# Mutating a nanobody against a Streptomyces nucleotidyltransferase domain

The target was a nucleotidyltransferase domain-containing protein from an unclassified Streptomyces, and the sequence used may represent just one domain of it.

Target sequence: MIRNVRIPSWLSSLLREAIFDFLGSTHCVEIFFFGSITRTAADQNGDVDILVIYEEGALKLAHAFCSHLRSLTTHPPLDVIALSRQEERETSFVAIVGAKRFWPPP

The binder was a nanobody (VHH) of 118 residues.

Starting sequence: QVQLQESGGGLVQAGGSLRLSCAASGTDIRNNVLGWYRQAPGKERELVAGITKDGGTSYADSVKSRFTISRDNAKNTVYLQMNSLKPEDTAVYYCAAIRLTRPPQFYWGQGTQVTVSS

This is the structural model for those sequences.
Amino acid sequence: MIRNVRIPSWLSSLLREAIFDFLGSTHCVEIFFFGSITRTAADQNGDVDILVIYEEGALKLAHAFCSHLRSLTTHPPLDVIALSRQEERETSFVAIVGAKRFWPPP
Amino acid sequence: QVQLQESGGGLVQAGGSLRLSCAASGTDIRNNVLGWYRQAPGKERELVAGITKDGGTSYADSVKSRFTISRDNAKNTVYLQMNSLKPEDTAVYYCAAIRLTRPPQFYWGQGTQVTVSS
């Protein structure tokens, strides 16, 4: 069964606008949701957990992008963390937390 | 200063069981994503099992149903119960803790050897 992250359409649109406005045609990040928002029938109260994985050499852009994302909304708050591609390889963090891809789209 | 100390490794016959422990100091495991990884000779380190701060668990396909990750917050310790062990499970097993700060902080133990004889 393919399980898409169930997020409100307004949040999805907000994130896509942020990606377009901030990153333009640059494809140097991947974005995932993790935590309670990724669970069916799960408690979806509280923060939205977002993971940004960035390519080596894009640290400053990724850091600034994460700060931008955190400013987009307070209800729900966006808890954004970033990992380099190498850090993800070393830790398998996407797997350990059951993260679901948002960007690029599957 | 965060330290992770694995214990409970050893030699065991195929079909047997072991329980690995990872005692943490310098951090509260409640504030960490915790994982067990393993590295066999000549292979890359791989995630075996993980547990998130809210208790969600994940497992590698090769160990699913045989291994169980758990934690005891009072003892600040994470465990890996390994049942129905196979020679293919032979590896050095590492405990890891990930603190979701800005930037994230990654902590690794020194590893404990598990050897499964046929």

The site centered on the target's strand from D79 to L83 and the mostly helical stretch from E87 to V97, with R39 and R70 also within reach. Numbering runs sequentially along each chain and follows no antibody scheme. All structures and binding effects described here were computed, not measured.

In the starting model, the nanobody's CDR3 lay against the strand and the target's T91 and F93, while CDR1 and CDR2 met I96 and V97. Each new design was made from the running best and compared with it.

## I98F

I98F, in CDR3, raised the predicted affinity. The original isoleucine had packed against the target's F93, whereas phenylalanine rested on T91 and I96. Its broader ring may have covered this largely nonpolar patch more fully. This design became the running best.

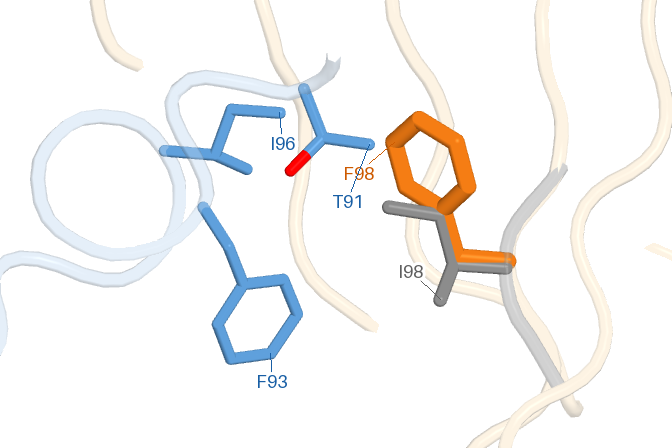
I98F beside the target's T91, F93 and I96, with the old side chain in gray, the new one in orange and target residues in blue. Only one of the repeated predictions is pictured each time, with dashes for its possible hydrogen bonds; only those that persist from model to model count as bonds in the text.

## F106I

With F106I, also in CDR3, the modelled interaction got weaker. Phenylalanine had spanned the target's L83, E87 and T91, but isoleucine reached only T91. Elsewhere, the binder's L47 picked up target A95 and its F98 picked up F93, which apparently did not make up for the lost coverage. The mutation was not kept.

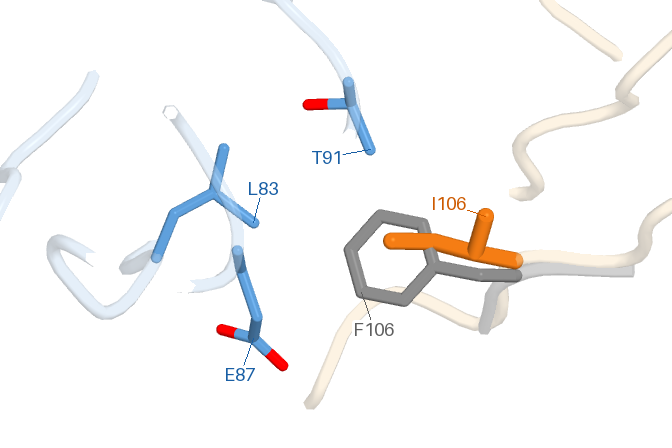
F106I with the target's L83, E87 and T91.

## G50A

The calculation strongly disfavored G50A. This CDR2 glycine had only grazed the target's I96, and the alanine variant could not be placed on the target with confidence. Even a methyl group may have been too much for the space, or the nanobody may have needed glycine's backbone flexibility here. Glycine stayed.

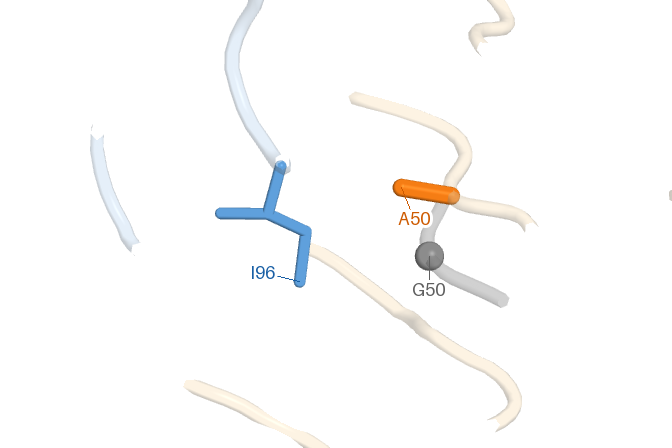
G50A near the target's I96.

## S58K/T101G

S58K/T101G left the predicted affinity about the same. In CDR2, serine had only brushed the target's A95 and I96 in the running best, and lysine packed against both, presumably through its long hydrocarbon stem. In CDR3, position 101 hardly met target I81 as either threonine or glycine. The mutations could have been individually neutral or have offset each other, and neither was carried forward.

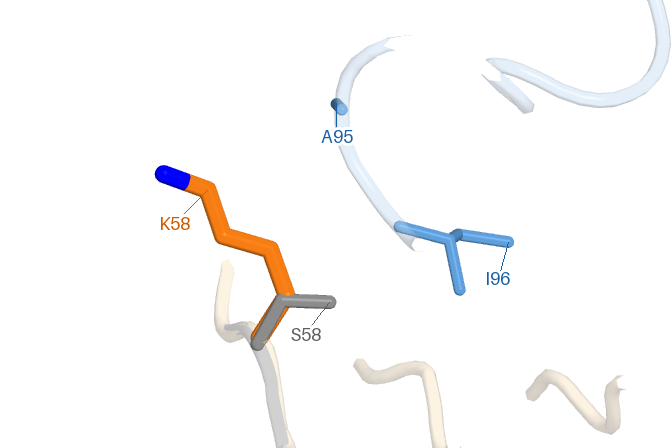
S58K alongside the target's A95 and I96.

## P104V

P104V made little difference to the modelled interaction. The CDR3 proline had rested on the target's L83, while valine reached both I81 and L83, and the binder's F98 gained contact with target F93. A branched nonpolar side chain is a reasonable match for these strand residues, but the added packing brought no clear benefit. The running best remained I98F alone.

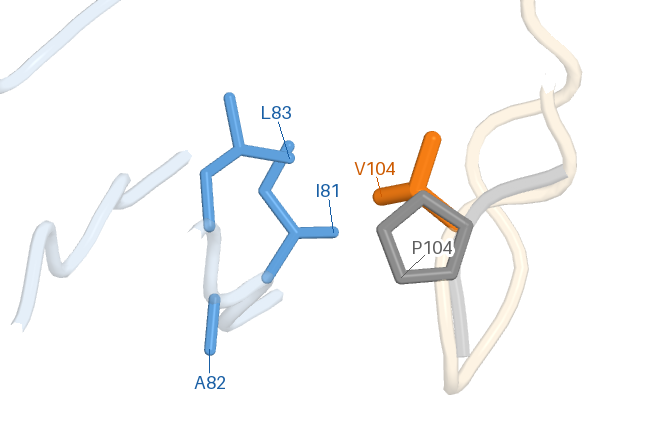
P104V against the target's I81, A82 and L83.

## F106E

F106E was predicted to impair binding severely. Glutamate gave up the ring's packing on the target's L83 and E87 and scarcely reached T91, although the binder's L47 gained target A95. Besides removing nonpolar surface, the mutation put a negative charge near target E87 and E90, so repulsion may have added to the cost. It was discarded.

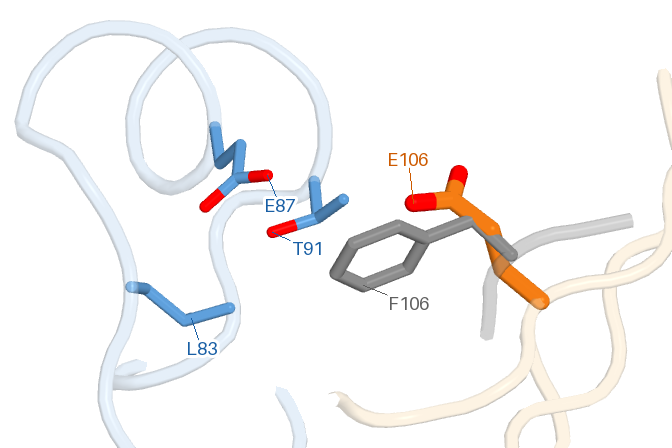
F106E with the target's L83, E87 and T91.

## G50I/L100I

Predicted affinity was far lower for G50I/L100I. Before the change, the binder's G50 had skimmed target I96, and L100 in CDR3 had packed on target I81 and F93. Afterward, the model offered no reliable binding arrangement to inspect. Since alanine at position 50 had been enough to cause the same problem, G50I was the likelier cause, and the effect of L100I remained unknown. Both were dropped.

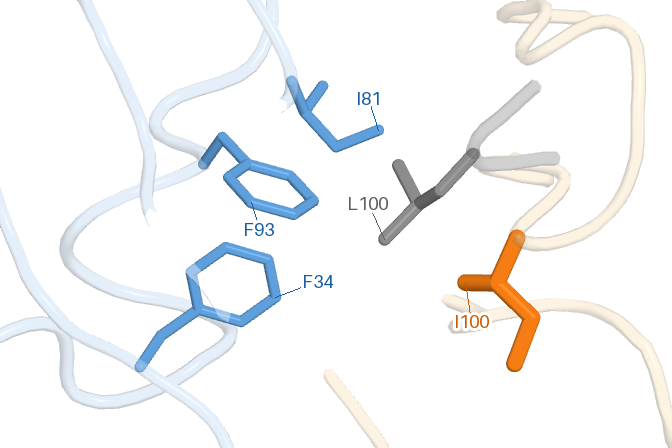
L100I laid onto the earlier design's pose, with the target's F34, I81 and F93.

## F98R

The modelled interface deteriorated sharply with F98R. Phenylalanine had sat on the target's T91 and I96, while the arginine variant had no dependable docked position. Burying a charged group without a partner is costly, which may explain why this patch accommodated isoleucine and phenylalanine but not arginine. The running best kept F98.

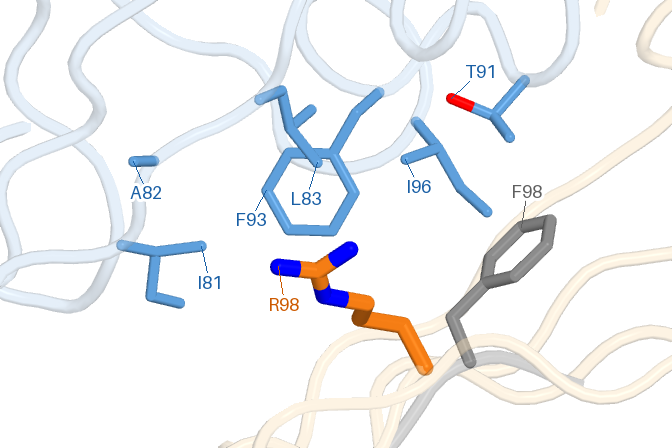
F98R among the target's I81, A82, L83, T91, F93 and I96.

## G50Y/F106H

G50Y/F106H was heavily disfavored by the calculation. It replaced both the glycine near target I96 and the ring that lay over target L83, E87 and T91, and the resulting complex was too uncertain to interpret. Every replacement of the binder's G50 had now ended this way, so the design said little about histidine at position 106. Neither mutation was retained.

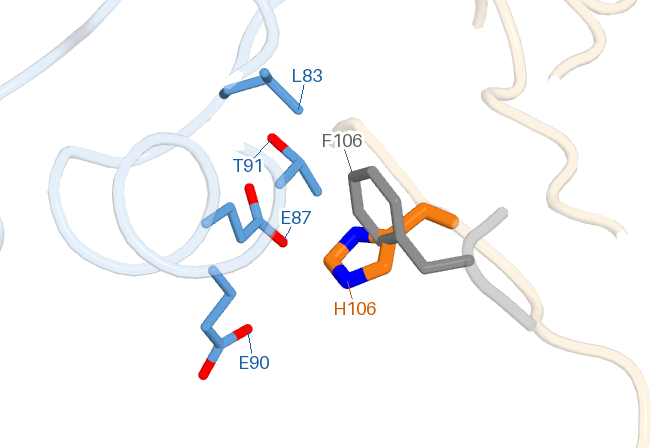
F106H with the target's L83, E87, E90 and T91.

## P104V/F106I

Together, P104V/F106I made the modelled interaction stronger. Valine again extended position 104 from the target's L83 to I81 as well. Isoleucine at 106 lost L83 but this time held both E87 and T91, and the binder's F98 gained target F93.

Separately, P104V had been neutral and F106I unfavorable, so the benefit belonged to the pair. One reading is that replacing the rigid proline let CDR3 settle in a way that suited the smaller residue at 106. The running best became I98F/P104V/F106I.

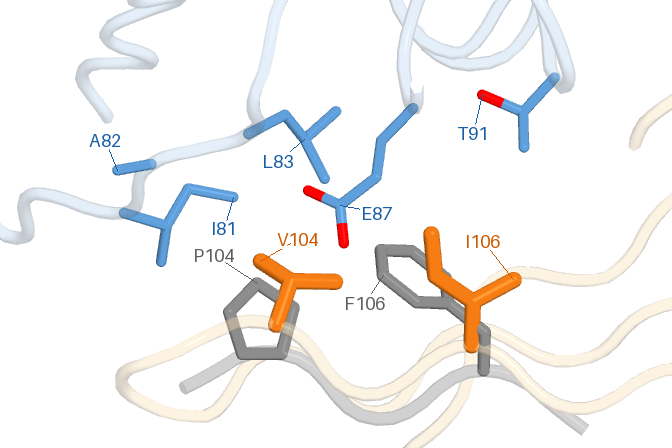
P104V and F106I facing the target's I81, A82, L83, E87 and T91.

## S58R/L100Y

S58R/L100Y lowered the predicted affinity by a wide margin. In the running best, the binder's S58 had hydrogen-bonded to the backbone of target I96. Arginine bonded to the A95 backbone instead and packed along target I96, V97 and G98. Tyrosine at 100 kept target I81 but traded F93 for F34.

Other contacts shifted too: the binder's K53 formed a salt bridge with target D79, its L47 moved from S92 to A95, and its F98 lost I96. The new polar contacts may have come at the expense of the nonpolar fit, though this design could not separate the two mutations. It was set aside.

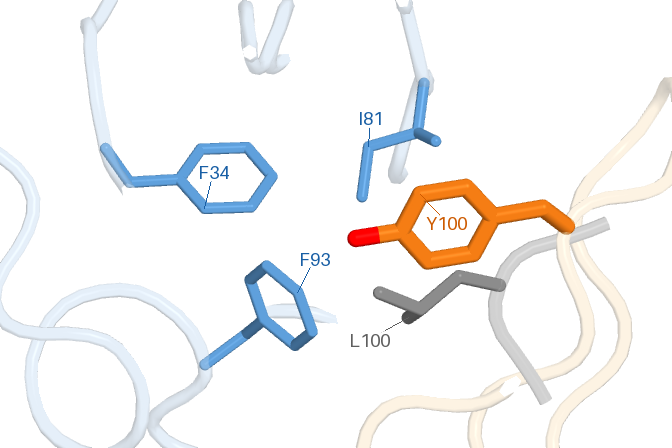
L100Y with the target's F34, I81 and F93.

## S58V

Predicted binding was essentially unchanged by S58V. Valine, which has no hydroxyl, replaced serine's hydrogen bond to the target's I96 backbone with packing against that residue, while the binder's L100 lost target I81. The hydrogen bond therefore seemed dispensable. The running best stayed as it was.

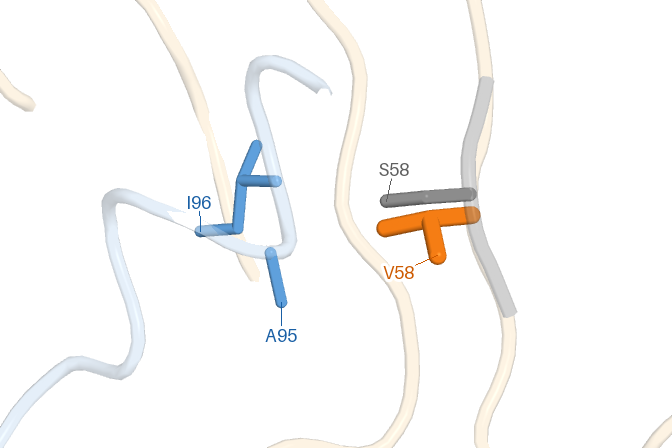
S58V next to the target's A95 and I96.

## S58R

On its own, S58R was neither favored nor disfavored by the calculation. Arginine, like valine, exchanged the backbone hydrogen bond for packing on the target's I96, and it was not adopted. Its neutrality suggested that the large loss with S58R/L100Y had come from the tyrosine, alone or in combination with arginine. That bulkier side chain may have fitted poorly between target I81 and F93.

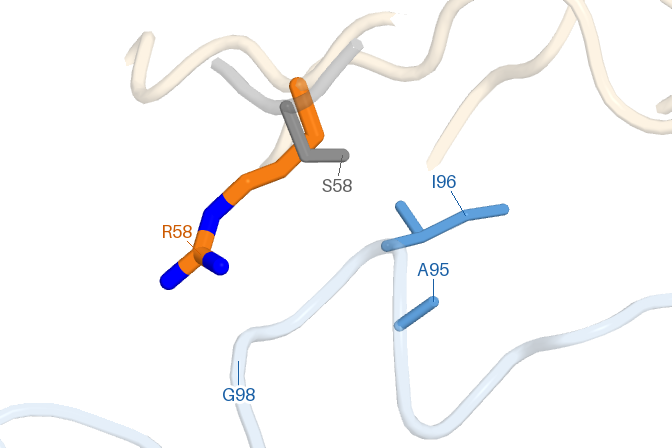
S58R with the target's A95, I96 and G98.

## V33L/I51Y

The modelled interface deteriorated with V33L/I51Y. In CDR1, valine had touched the target's F93, I96 and V97, whereas the longer leucine kept F93 and V97 but lost I96. Position 51 in CDR2 had almost no contact with target I96 before or after. Poorer packing at 33 was one possible cause, but tyrosine could also have disturbed the nanobody itself. Neither went forward.

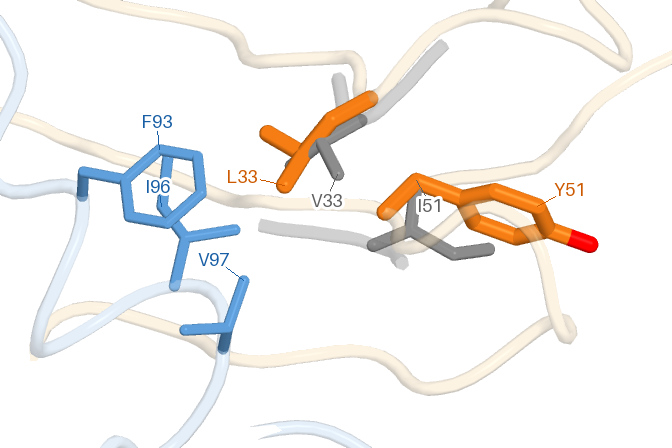
V33L and I51Y with the target's F93, I96 and V97.

## I106Y

I106Y had no clear effect on predicted affinity. Tyrosine preserved isoleucine's packing on the target's E87 and T91 and added both packing and a hydrogen bond with E90. The binder's L100 also gained target F34. These additions do not explain the flat result, although a hydrogen bond that merely replaces one to water often yields little. Isoleucine remained in place.

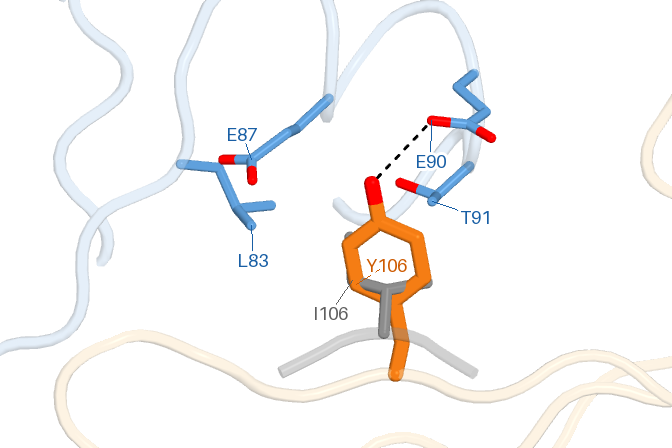
I106Y beside the target's L83, E87, E90 and T91.

## S58K/F98I

S58K/F98I was predicted to improve binding. Lysine gave up serine's hydrogen bond to the target's I96 backbone and packed on A95 and I96. Isoleucine, the original residue at 98, kept target T91 and F93 but released I96. Elsewhere, the binder's T52 gained target I96, its R102 formed a salt bridge with D79, and its W108 reached E90, while its V33 lost V97.

Neither mutation was tested alone in this background, so neither could take the credit. Phenylalanine had been favored at 98 in the starting design, which suggests that the preferred side chain depended on its neighbors. This design became the running best.

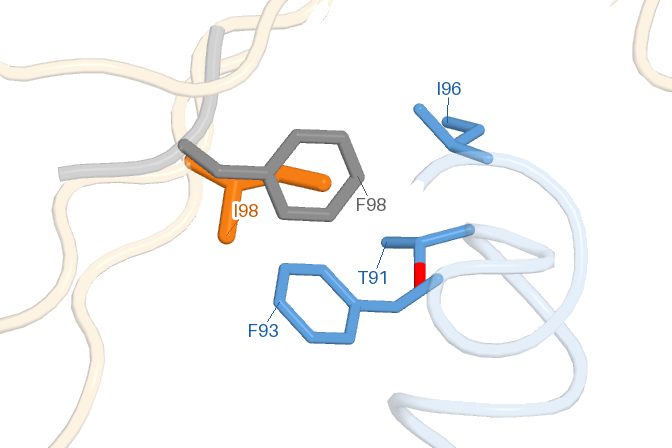
F98I with the target's T91, F93 and I96.

## The final design

The best design overall was S58K/P104V/F106I, with position 98 back at isoleucine. Its predicted affinity was far higher than that of the start, and its interface was modelled with confidence.

Final sequence: QVQLQESGGGLVQAGGSLRLSCAASGTDIRNNVLGWYRQAPGKERELVAGITKDGGTKYADSVKSRFTISRDNAKNTVYLQMNSLKPEDTAVYYCAAIRLTRPVQIYWGQGTQVTVSS

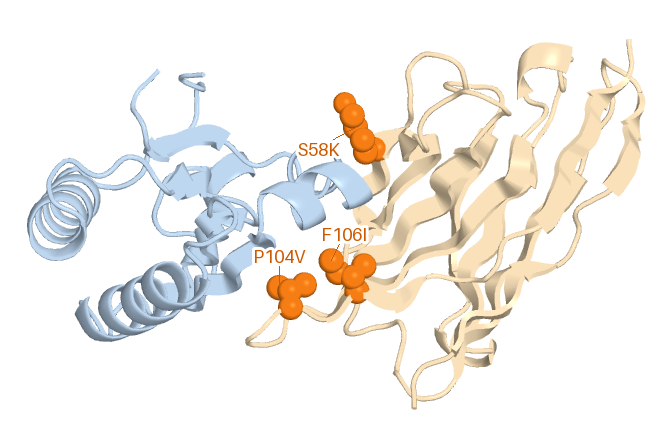
The final complex, with the target in pale blue, the binder in pale orange and side chains that differ from the start as orange spheres.

## What this target wants from a binder

The predictions favored nonpolar coverage of the target's I81, L83, T91, F93, I96 and V97. On the binder, that meant isoleucine or phenylalanine at 98, depending on context, with V33 and L100 left in place against target F93. V104 and I106 were favored as a pair, and tyrosine served about as well at 106 alongside V104. Position 58 tolerated varied side chains near target I96, with lysine in the best combination.

The final model also retained a hydrogen bond from the binder's Y37 to the target's T91 backbone, L47 packing on S92 and I96, and T52 packing on I96 and V97. The binder's D54 paired with target R39, and its R102 with D79, despite lying close to the like-charged R70. None of these binder positions was mutated, so their importance went untested.

The calculations argued most strongly against replacing the binder's G50 or introducing arginine at 98 or glutamate at 106. They also disfavored V33L/I51Y and, by inference, tyrosine at 100. Extra contacts alone did not reliably raise predicted affinity, and neighboring CDR3 mutations were best judged together.